Researcher: A tyrosine on a loop of the target, a DUF2442 domain-containing protein, sits where both chains of our antibody Fv meet it.

The target sequence is MAAPRLKITALRAAIPFKLSVSFSDGTHGVFNAAPMLAERGEGTEPLRDRGYFAKVELVNGRPIWPNYFDISPQWLQEEMERRGELERPKPPRRSLGSA

The starting design is VH: DVQLQESGPSLVKPSQTLSLTCSVTGDSVSRFLWSWIRKFPGNRLEYMGYVSYNGRTNYNPSLKSRISITRDTSKNQYYLDLNSVTTEDTATYYCANGMGSYWGQGTLVTVSA VL: DIVLTQSPATLSVTPGNSVSLSCRASQSSNGVIHWYQQKSHESPRLLIKYTKTLNSGIPSRFSGSGSGTDFTLSINSVETEDFGMYFCQQEDVRSNTFGGGTKLEIK

Modeller: Numbering runs sequentially along each chain, and residues without a heavy-chain or light-chain label are the target's. That tyrosine is Tyr68, flanked by the acidic Glu42, Glu57 and Asp70. Every structure, and every verdict on binding, is computed rather than measured.

Researcher: What does light-chain asparagine 30 to threonine do?

Modeller: It comes out far behind the template, our best design so far, with no reliable pose predicted. In CDR-L1 the asparagine lies against Lys55 and hydrogen-bonds to its backbone, a fit that branched threonine may not reproduce.

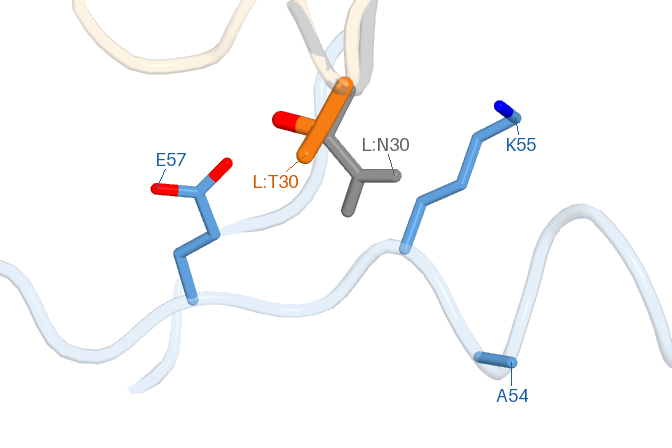
Light-chain asparagine 30 (gray) to threonine (orange), overlaid on the template's pose near target Ala54, Lys55 and Glu57 (blue). Here and below, any dashes link polar atoms that lie close in one sampled model; only those that persist from model to model count as bonds in the text.

Researcher: And heavy-chain tyrosine 53 to aspartate and methionine 99 to glycine, with light-chain lysine 49 to leucine?

Modeller: That falls far behind, without a dependable pose. In the template the tyrosine covers Gly43 and Phe69, the methionine meets Glu42, and the lysine grazes Glu45. Losing bulk while turning more negative may suit this acidic surface poorly.

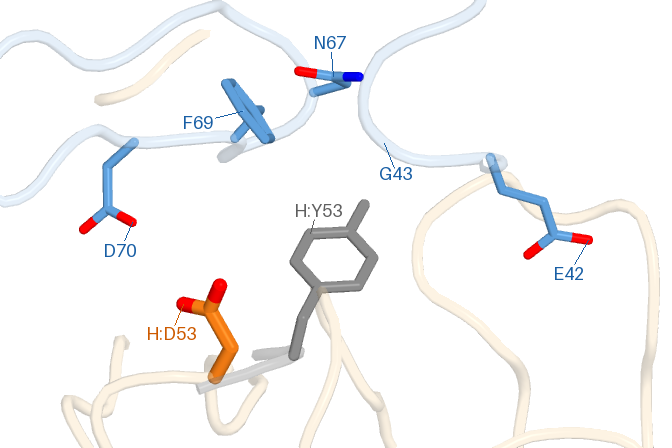
Heavy-chain tyrosine 53 to aspartate, with target Glu42, Gly43, Asn67, Phe69 and Asp70.

Researcher: What about heavy-chain phenylalanine 32 to arginine?

Modeller: The prediction is about level. This CDR-H1 position still rests against Glu42 and adds a salt bridge to it, while heavy-chain Tyr53 loses Gly43. The charge pairing brings no clear net gain, so the template stays.

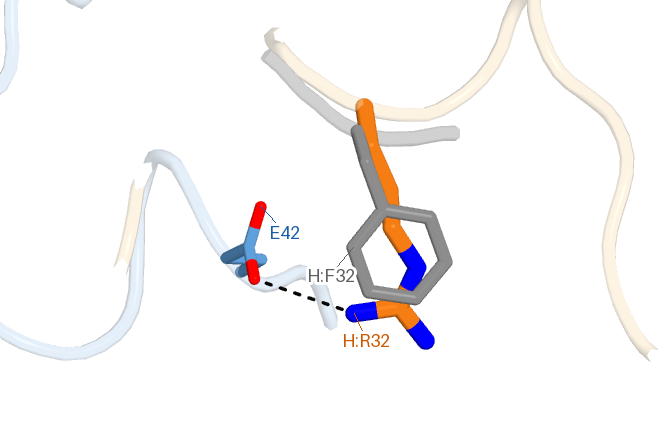
Heavy-chain phenylalanine 32 to arginine, beside target Glu42.

Researcher: Suppose that edit joins heavy-chain tyrosine 53 to leucine and light-chain glutamate 91 to glutamine?

Modeller: The variant comes out ahead and becomes the template. The arginine pairs with Glu42, the leucine has no lasting contact, and the glutamine keeps Pro66 and Tyr68. Light-chain Asn30 gains a hydrogen bond to Glu57, though light-chain Ser95 loses one to Tyr68. Shedding negative charge near an acidic site may help, but no edit can take sole credit.

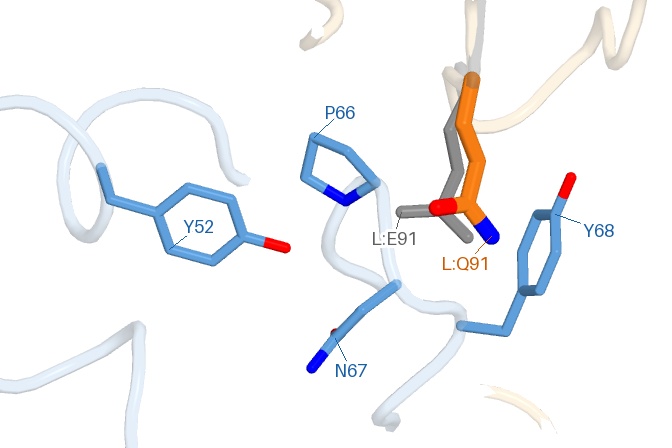
Light-chain glutamate 91 to glutamine, with target Tyr52, Pro66, Asn67 and Tyr68.

Researcher: How does heavy-chain asparagine 54 to leucine fare?

Modeller: It lands behind. Both side chains only brush Arg62 and Asp70 from CDR-H2, so the contacts don't explain it. Perhaps a hydrophobic group is unwelcome beside those charges.

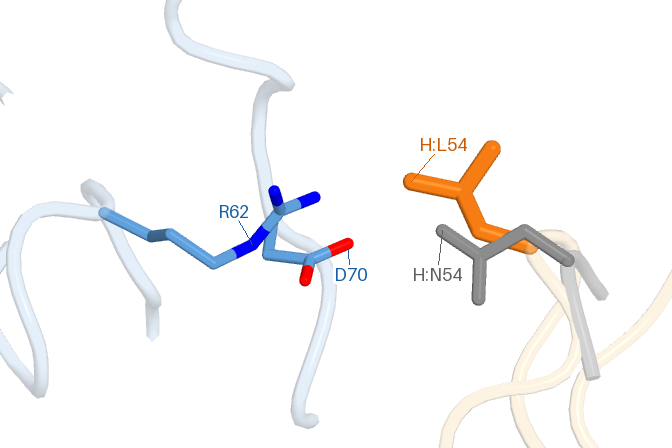
Heavy-chain asparagine 54 to leucine, near target Arg62 and Asp70.

Researcher: Take heavy-chain tyrosine 50 to arginine and arginine 56 to asparagine, plus light-chain valine 32 to glycine.

Modeller: The prediction puts it behind. The new arginine still meets Tyr68, but the asparagine scarcely reaches Arg62, and glycine gives up the valine's contact with Tyr52 and Lys55. Light-chain Asn30 also loses hydrogen bonds. The thinner packing probably outweighs any relief of repulsion from Arg5 and Arg62.

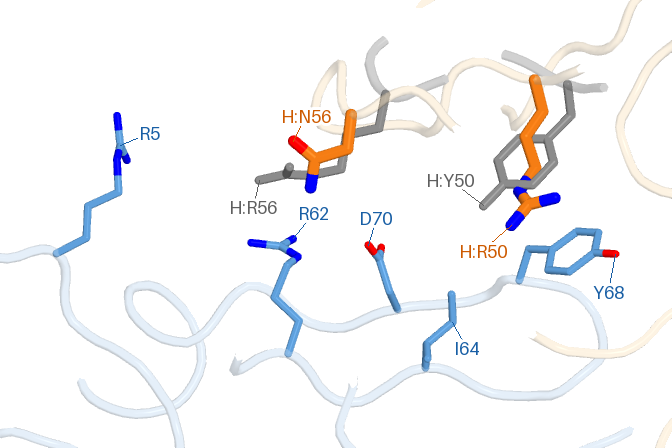
Heavy-chain arginine 56 to asparagine and tyrosine 50 to arginine, with target Arg5, Arg62, Ile64, Tyr68 and Asp70.

Researcher: Then heavy-chain tyrosine 50 to methionine, with light-chain tyrosine 50 to glycine and valine 93 to histidine?

Modeller: This variant also comes out behind. Methionine keeps Tyr68, but glycine abandons Pro46, Tyr52 and Asn67. Histidine hydrogen-bonds to Glu57 and touches Ile64 and Tyr68, yet loses the valine's Val59 and Trp65. A few new heavy-chain contacts apparently cannot replace that largely hydrophobic packing.

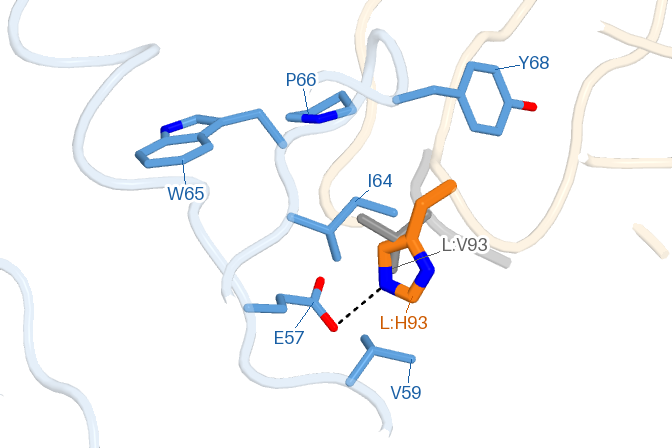
Light-chain valine 93 to histidine, with target Glu57, Val59, Ile64, Trp65, Pro66 and Tyr68.

Researcher: What of heavy-chain methionine 99 to proline?

Modeller: It moves ahead in the prediction and is carried forward as the template. Proline keeps the Glu42 contact, and heavy-chain Arg32 and Asn97 now press against that residue too. Light-chain Gln91 gains a hydrogen bond to the Pro66 backbone, while light-chain Asn30 loses its bond to Glu57. The ring plausibly stiffens CDR-H3 in a useful shape.

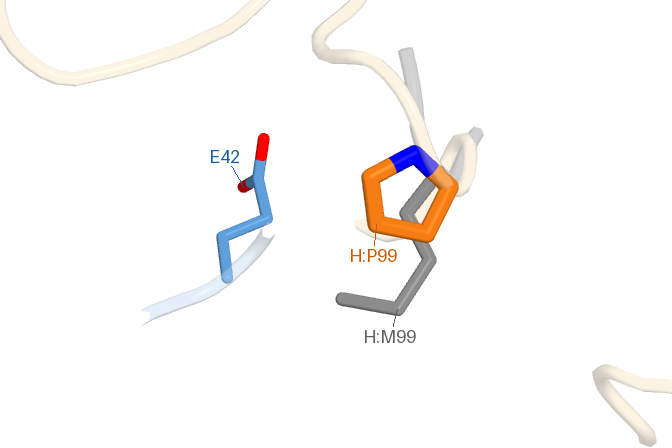
Heavy-chain methionine 99 to proline, beside target Glu42.

Researcher: And light-chain tyrosine 50 to lysine?

Modeller: Far behind, with no trustworthy pose. In CDR-L2 the tyrosine lies against Pro46, Tyr52 and Asn67, and a flexible, charged chain seems a poor substitute for its broad ring.

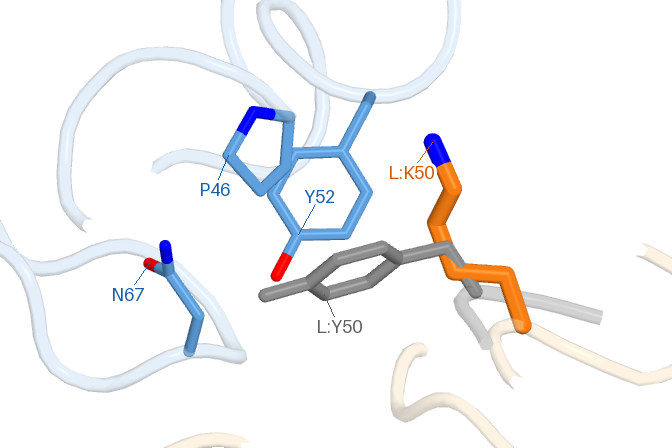
Light-chain tyrosine 50 to lysine, with target Pro46, Tyr52 and Asn67.

Researcher: How about heavy-chain arginine 32 to leucine, with light-chain asparagine 30 to aspartate and arginine 94 to tyrosine?

Modeller: The variant drops far behind, and its placement is uncertain. The edits remove the salt bridge partners of Glu42 and Glu57, along with the amide that can donate a hydrogen bond to the Lys55 backbone. Any of these could matter.

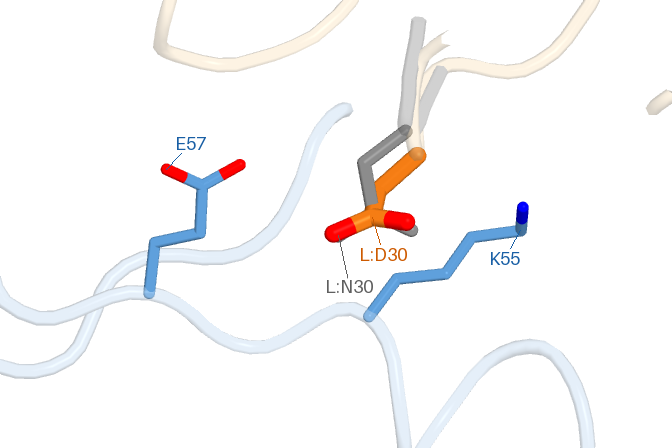
Light-chain asparagine 30 to aspartate, overlaid on the template's pose near target Lys55 and Glu57.

Researcher: Consider heavy-chain glycine 98 to aspartate, with light-chain tyrosine 50 to threonine and aspartate 92 to leucine.

Modeller: It trails by a wide margin, and no convincing pose emerges. An acid replaces a glycine that skims Glu42, inviting repulsion, and threonine is probably too small to span Pro46 and Tyr52. Light-chain Asp92 bonds to Tyr68 through its backbone, so that edit is harder to read.

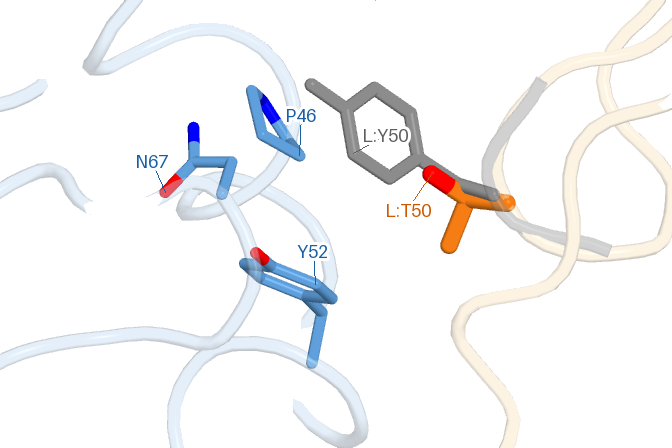
Light-chain tyrosine 50 to threonine, overlaid on the template's pose near target Pro46, Tyr52 and Asn67.

Researcher: What happens with light-chain asparagine 30 to isoleucine, valine 93 to tyrosine and arginine 94 to tryptophan?

Modeller: The prediction places it far behind, again without a settled pose. The new side chains cannot supply the amide's bond to Lys55 or the salt bridge to Glu57. Tyrosine may also crowd the CDR-L3 valine's place against Val59, Ile64 and Trp65.

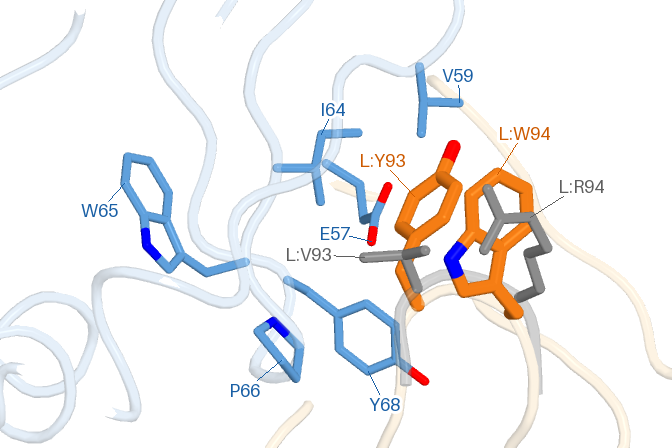
Light-chain valine 93 to tyrosine and arginine 94 to tryptophan, with target Glu57, Val59, Ile64, Trp65, Pro66 and Tyr68.

Researcher: And heavy-chain asparagine 54 to serine?

Modeller: It comes out about even, and the template stands. Serine only grazes Asp70, where asparagine also grazes Arg62. Given the leucine result, this peripheral position seems to prefer something small and polar.

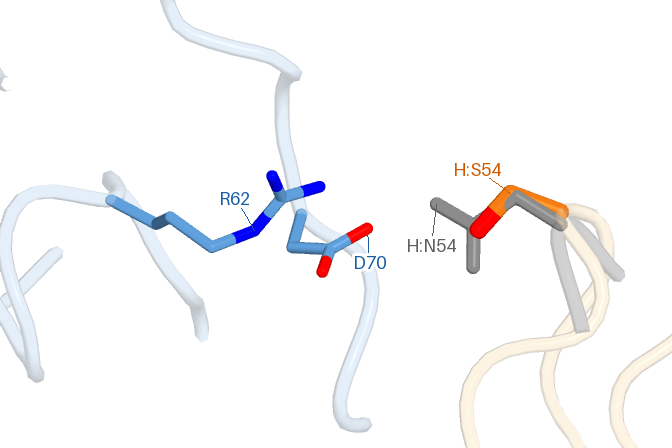
Heavy-chain asparagine 54 to serine, near target Arg62 and Asp70.

Researcher: What about light-chain asparagine 30 to glutamine, aspartate 92 to histidine and asparagine 96 to valine?

Modeller: That ends up far behind. Histidine keeps the backbone bond to Tyr68 and adds a hydrogen bond to Glu57. However, glutamine loses the bond to Lys55, and valine touches Tyr68 without the asparagine's hydrogen bond. Light-chain Gln91 loses its bond to Pro66 too. Exact polar geometry appears to matter here.

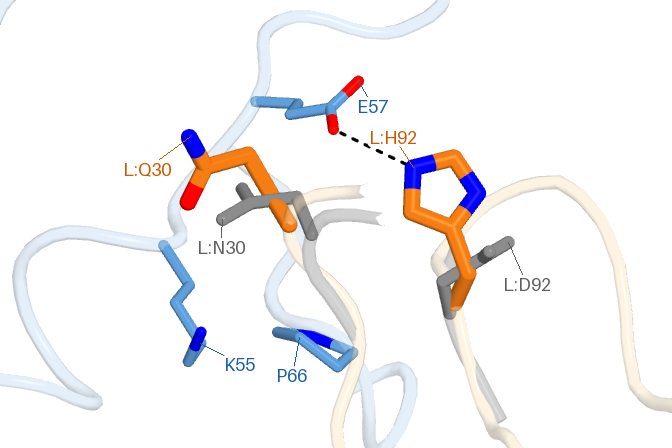
Light-chain asparagine 30 to glutamine and aspartate 92 to histidine, with target Lys55, Glu57 and Pro66.

Researcher: Take heavy-chain arginine 56 to lysine, with light-chain tyrosine 50 to isoleucine and asparagine 96 to arginine.

Modeller: It comes out far behind, with its pose unresolved. Lysine could in principle keep the template's salt bridge to Asp70. Likelier causes are the missing ring against Pro46 and Tyr52, or a long arginine crowding Tyr68, though the edits can't be separated.

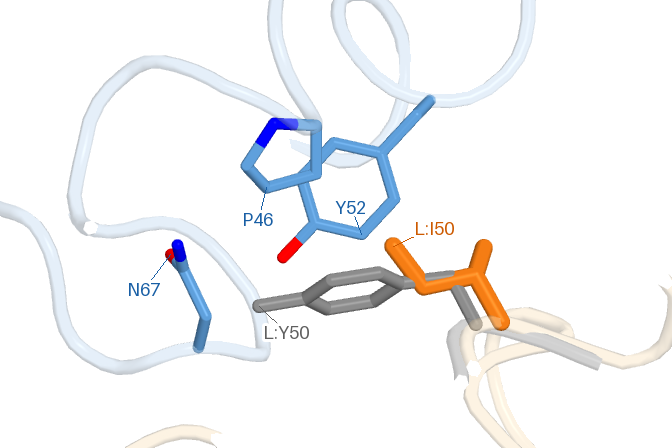
Light-chain tyrosine 50 to isoleucine, overlaid on the template's pose near target Pro46, Tyr52 and Asn67.

Researcher: How does heavy-chain tyrosine 50 to leucine do?

Modeller: The prediction barely moves, so the template is kept. Leucine still rests on Tyr68, suggesting a ring is optional. Heavy-chain Leu33, Leu53 and Asn58 gain contacts, while light-chain Gln91 and Asn96 lose hydrogen bonds.

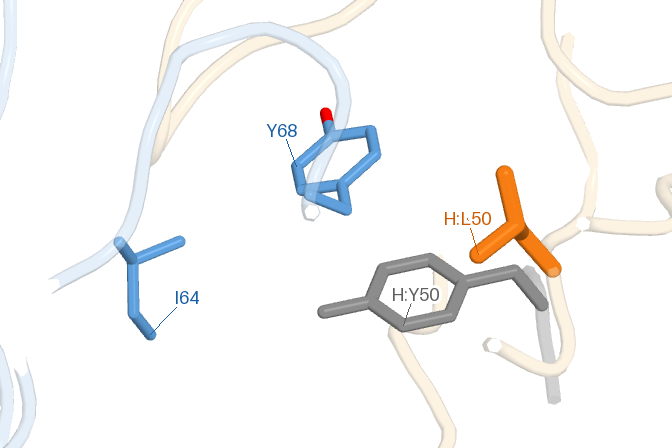
Heavy-chain tyrosine 50 to leucine, with target Ile64 and Tyr68.

Researcher: And light-chain isoleucine 33 to valine?

Modeller: It finishes roughly level and is not adopted. Neither side chain keeps contact with the target, and trimming one carbon presumably leaves CDR-L1 intact.

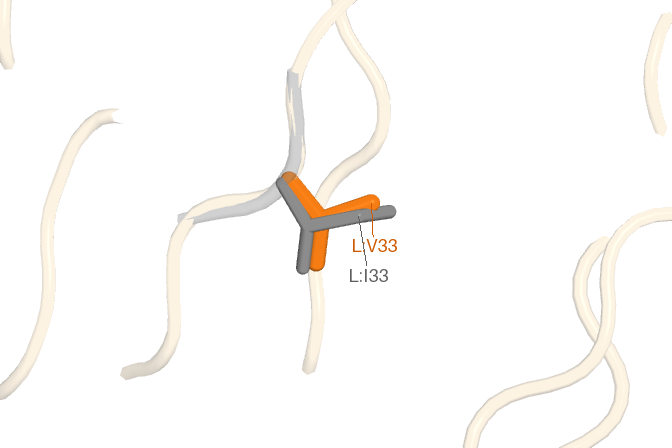
Light-chain isoleucine 33 to valine, with no target residue close enough to draw.

Researcher: What about heavy-chain arginine 56 to asparagine and glycine 98 to leucine, with light-chain asparagine 96 to glutamine?

Modeller: The variant is far behind in the prediction. The Asp70 salt bridge and Arg62 contact disappear. Leucine and glutamine both touch Tyr68, but the light-chain hydrogen bond from position 96 is gone. Heavy-chain Asn97 and Pro99 stop packing against Glu42, perhaps because leucine displaces the loop.

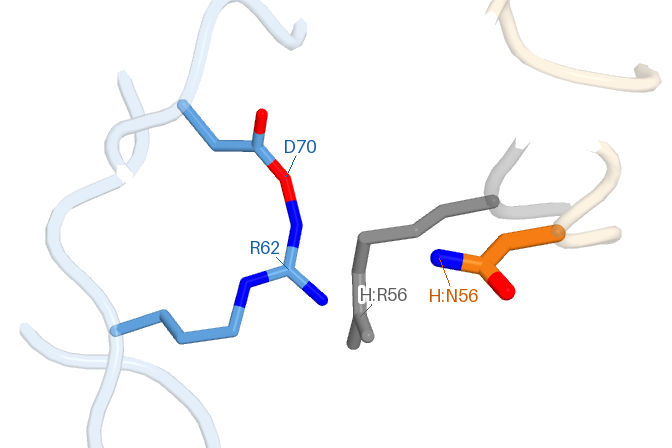
Heavy-chain arginine 56 to asparagine, near target Arg62 and Asp70.

Researcher: Which design is best overall?

Modeller: The one carrying heavy-chain Arg32, Leu53 and Pro99 with light-chain Gln91. It comes out far ahead of the start, with a confidently predicted interface.

Its sequence is VH: DVQLQESGPSLVKPSQTLSLTCSVTGDSVSRRLWSWIRKFPGNRLEYMGYVSLNGRTNYNPSLKSRISITRDTSKNQYYLDLNSVTTEDTATYYCANGPGSYWGQGTLVTVSA VL: DIVLTQSPATLSVTPGNSVSLSCRASQSSNGVIHWYQQKSHESPRLLIKYTKTLNSGIPSRFSGSGSGTDFTLSINSVETEDFGMYFCQQQDVRSNTFGGGTKLEIK

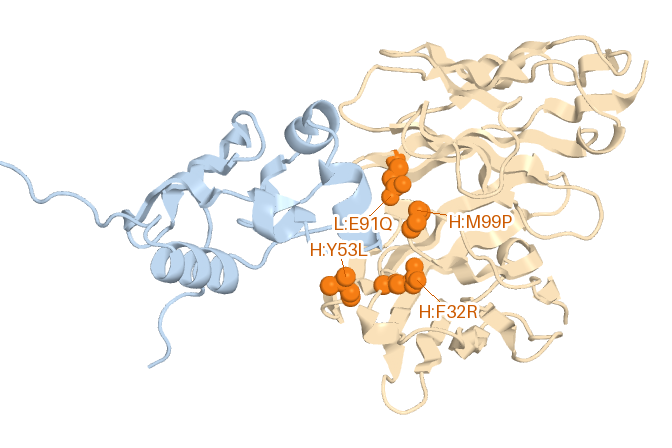
The final complex, with the target pale blue, the binder pale orange and side chains that differ from the start as orange spheres.

Researcher: So what does this target want from a binder?

Modeller: The predictions favor enclosing Tyr68 with hydrophobic side chains, heavy-chain Leu33 and a tyrosine or leucine at heavy-chain 50, plus light-chain Gln91 and hydrogen bonds from light-chain Asn96 and the light-chain Asp92 backbone. Around Glu42 they favor heavy-chain Pro99, with Asn97 and Arg32 of that chain alongside, although the arginine alone changes little. Heavy-chain Arg56, light-chain Arg94 and light-chain Lys49 complement Asp70, Glu57 and Glu45.

Single edits argue most strongly for keeping light-chain Asn30 at Lys55 and light-chain Tyr50 against Pro46 and Tyr52. Combined edits suggest keeping compact light-chain valines at 32 and 93, and glycine at heavy-chain 98. The predictions discourage leucine at heavy-chain 54 and, less certainly, added acids near the target's glutamates or trading well-placed hydrogen bonds for bulk.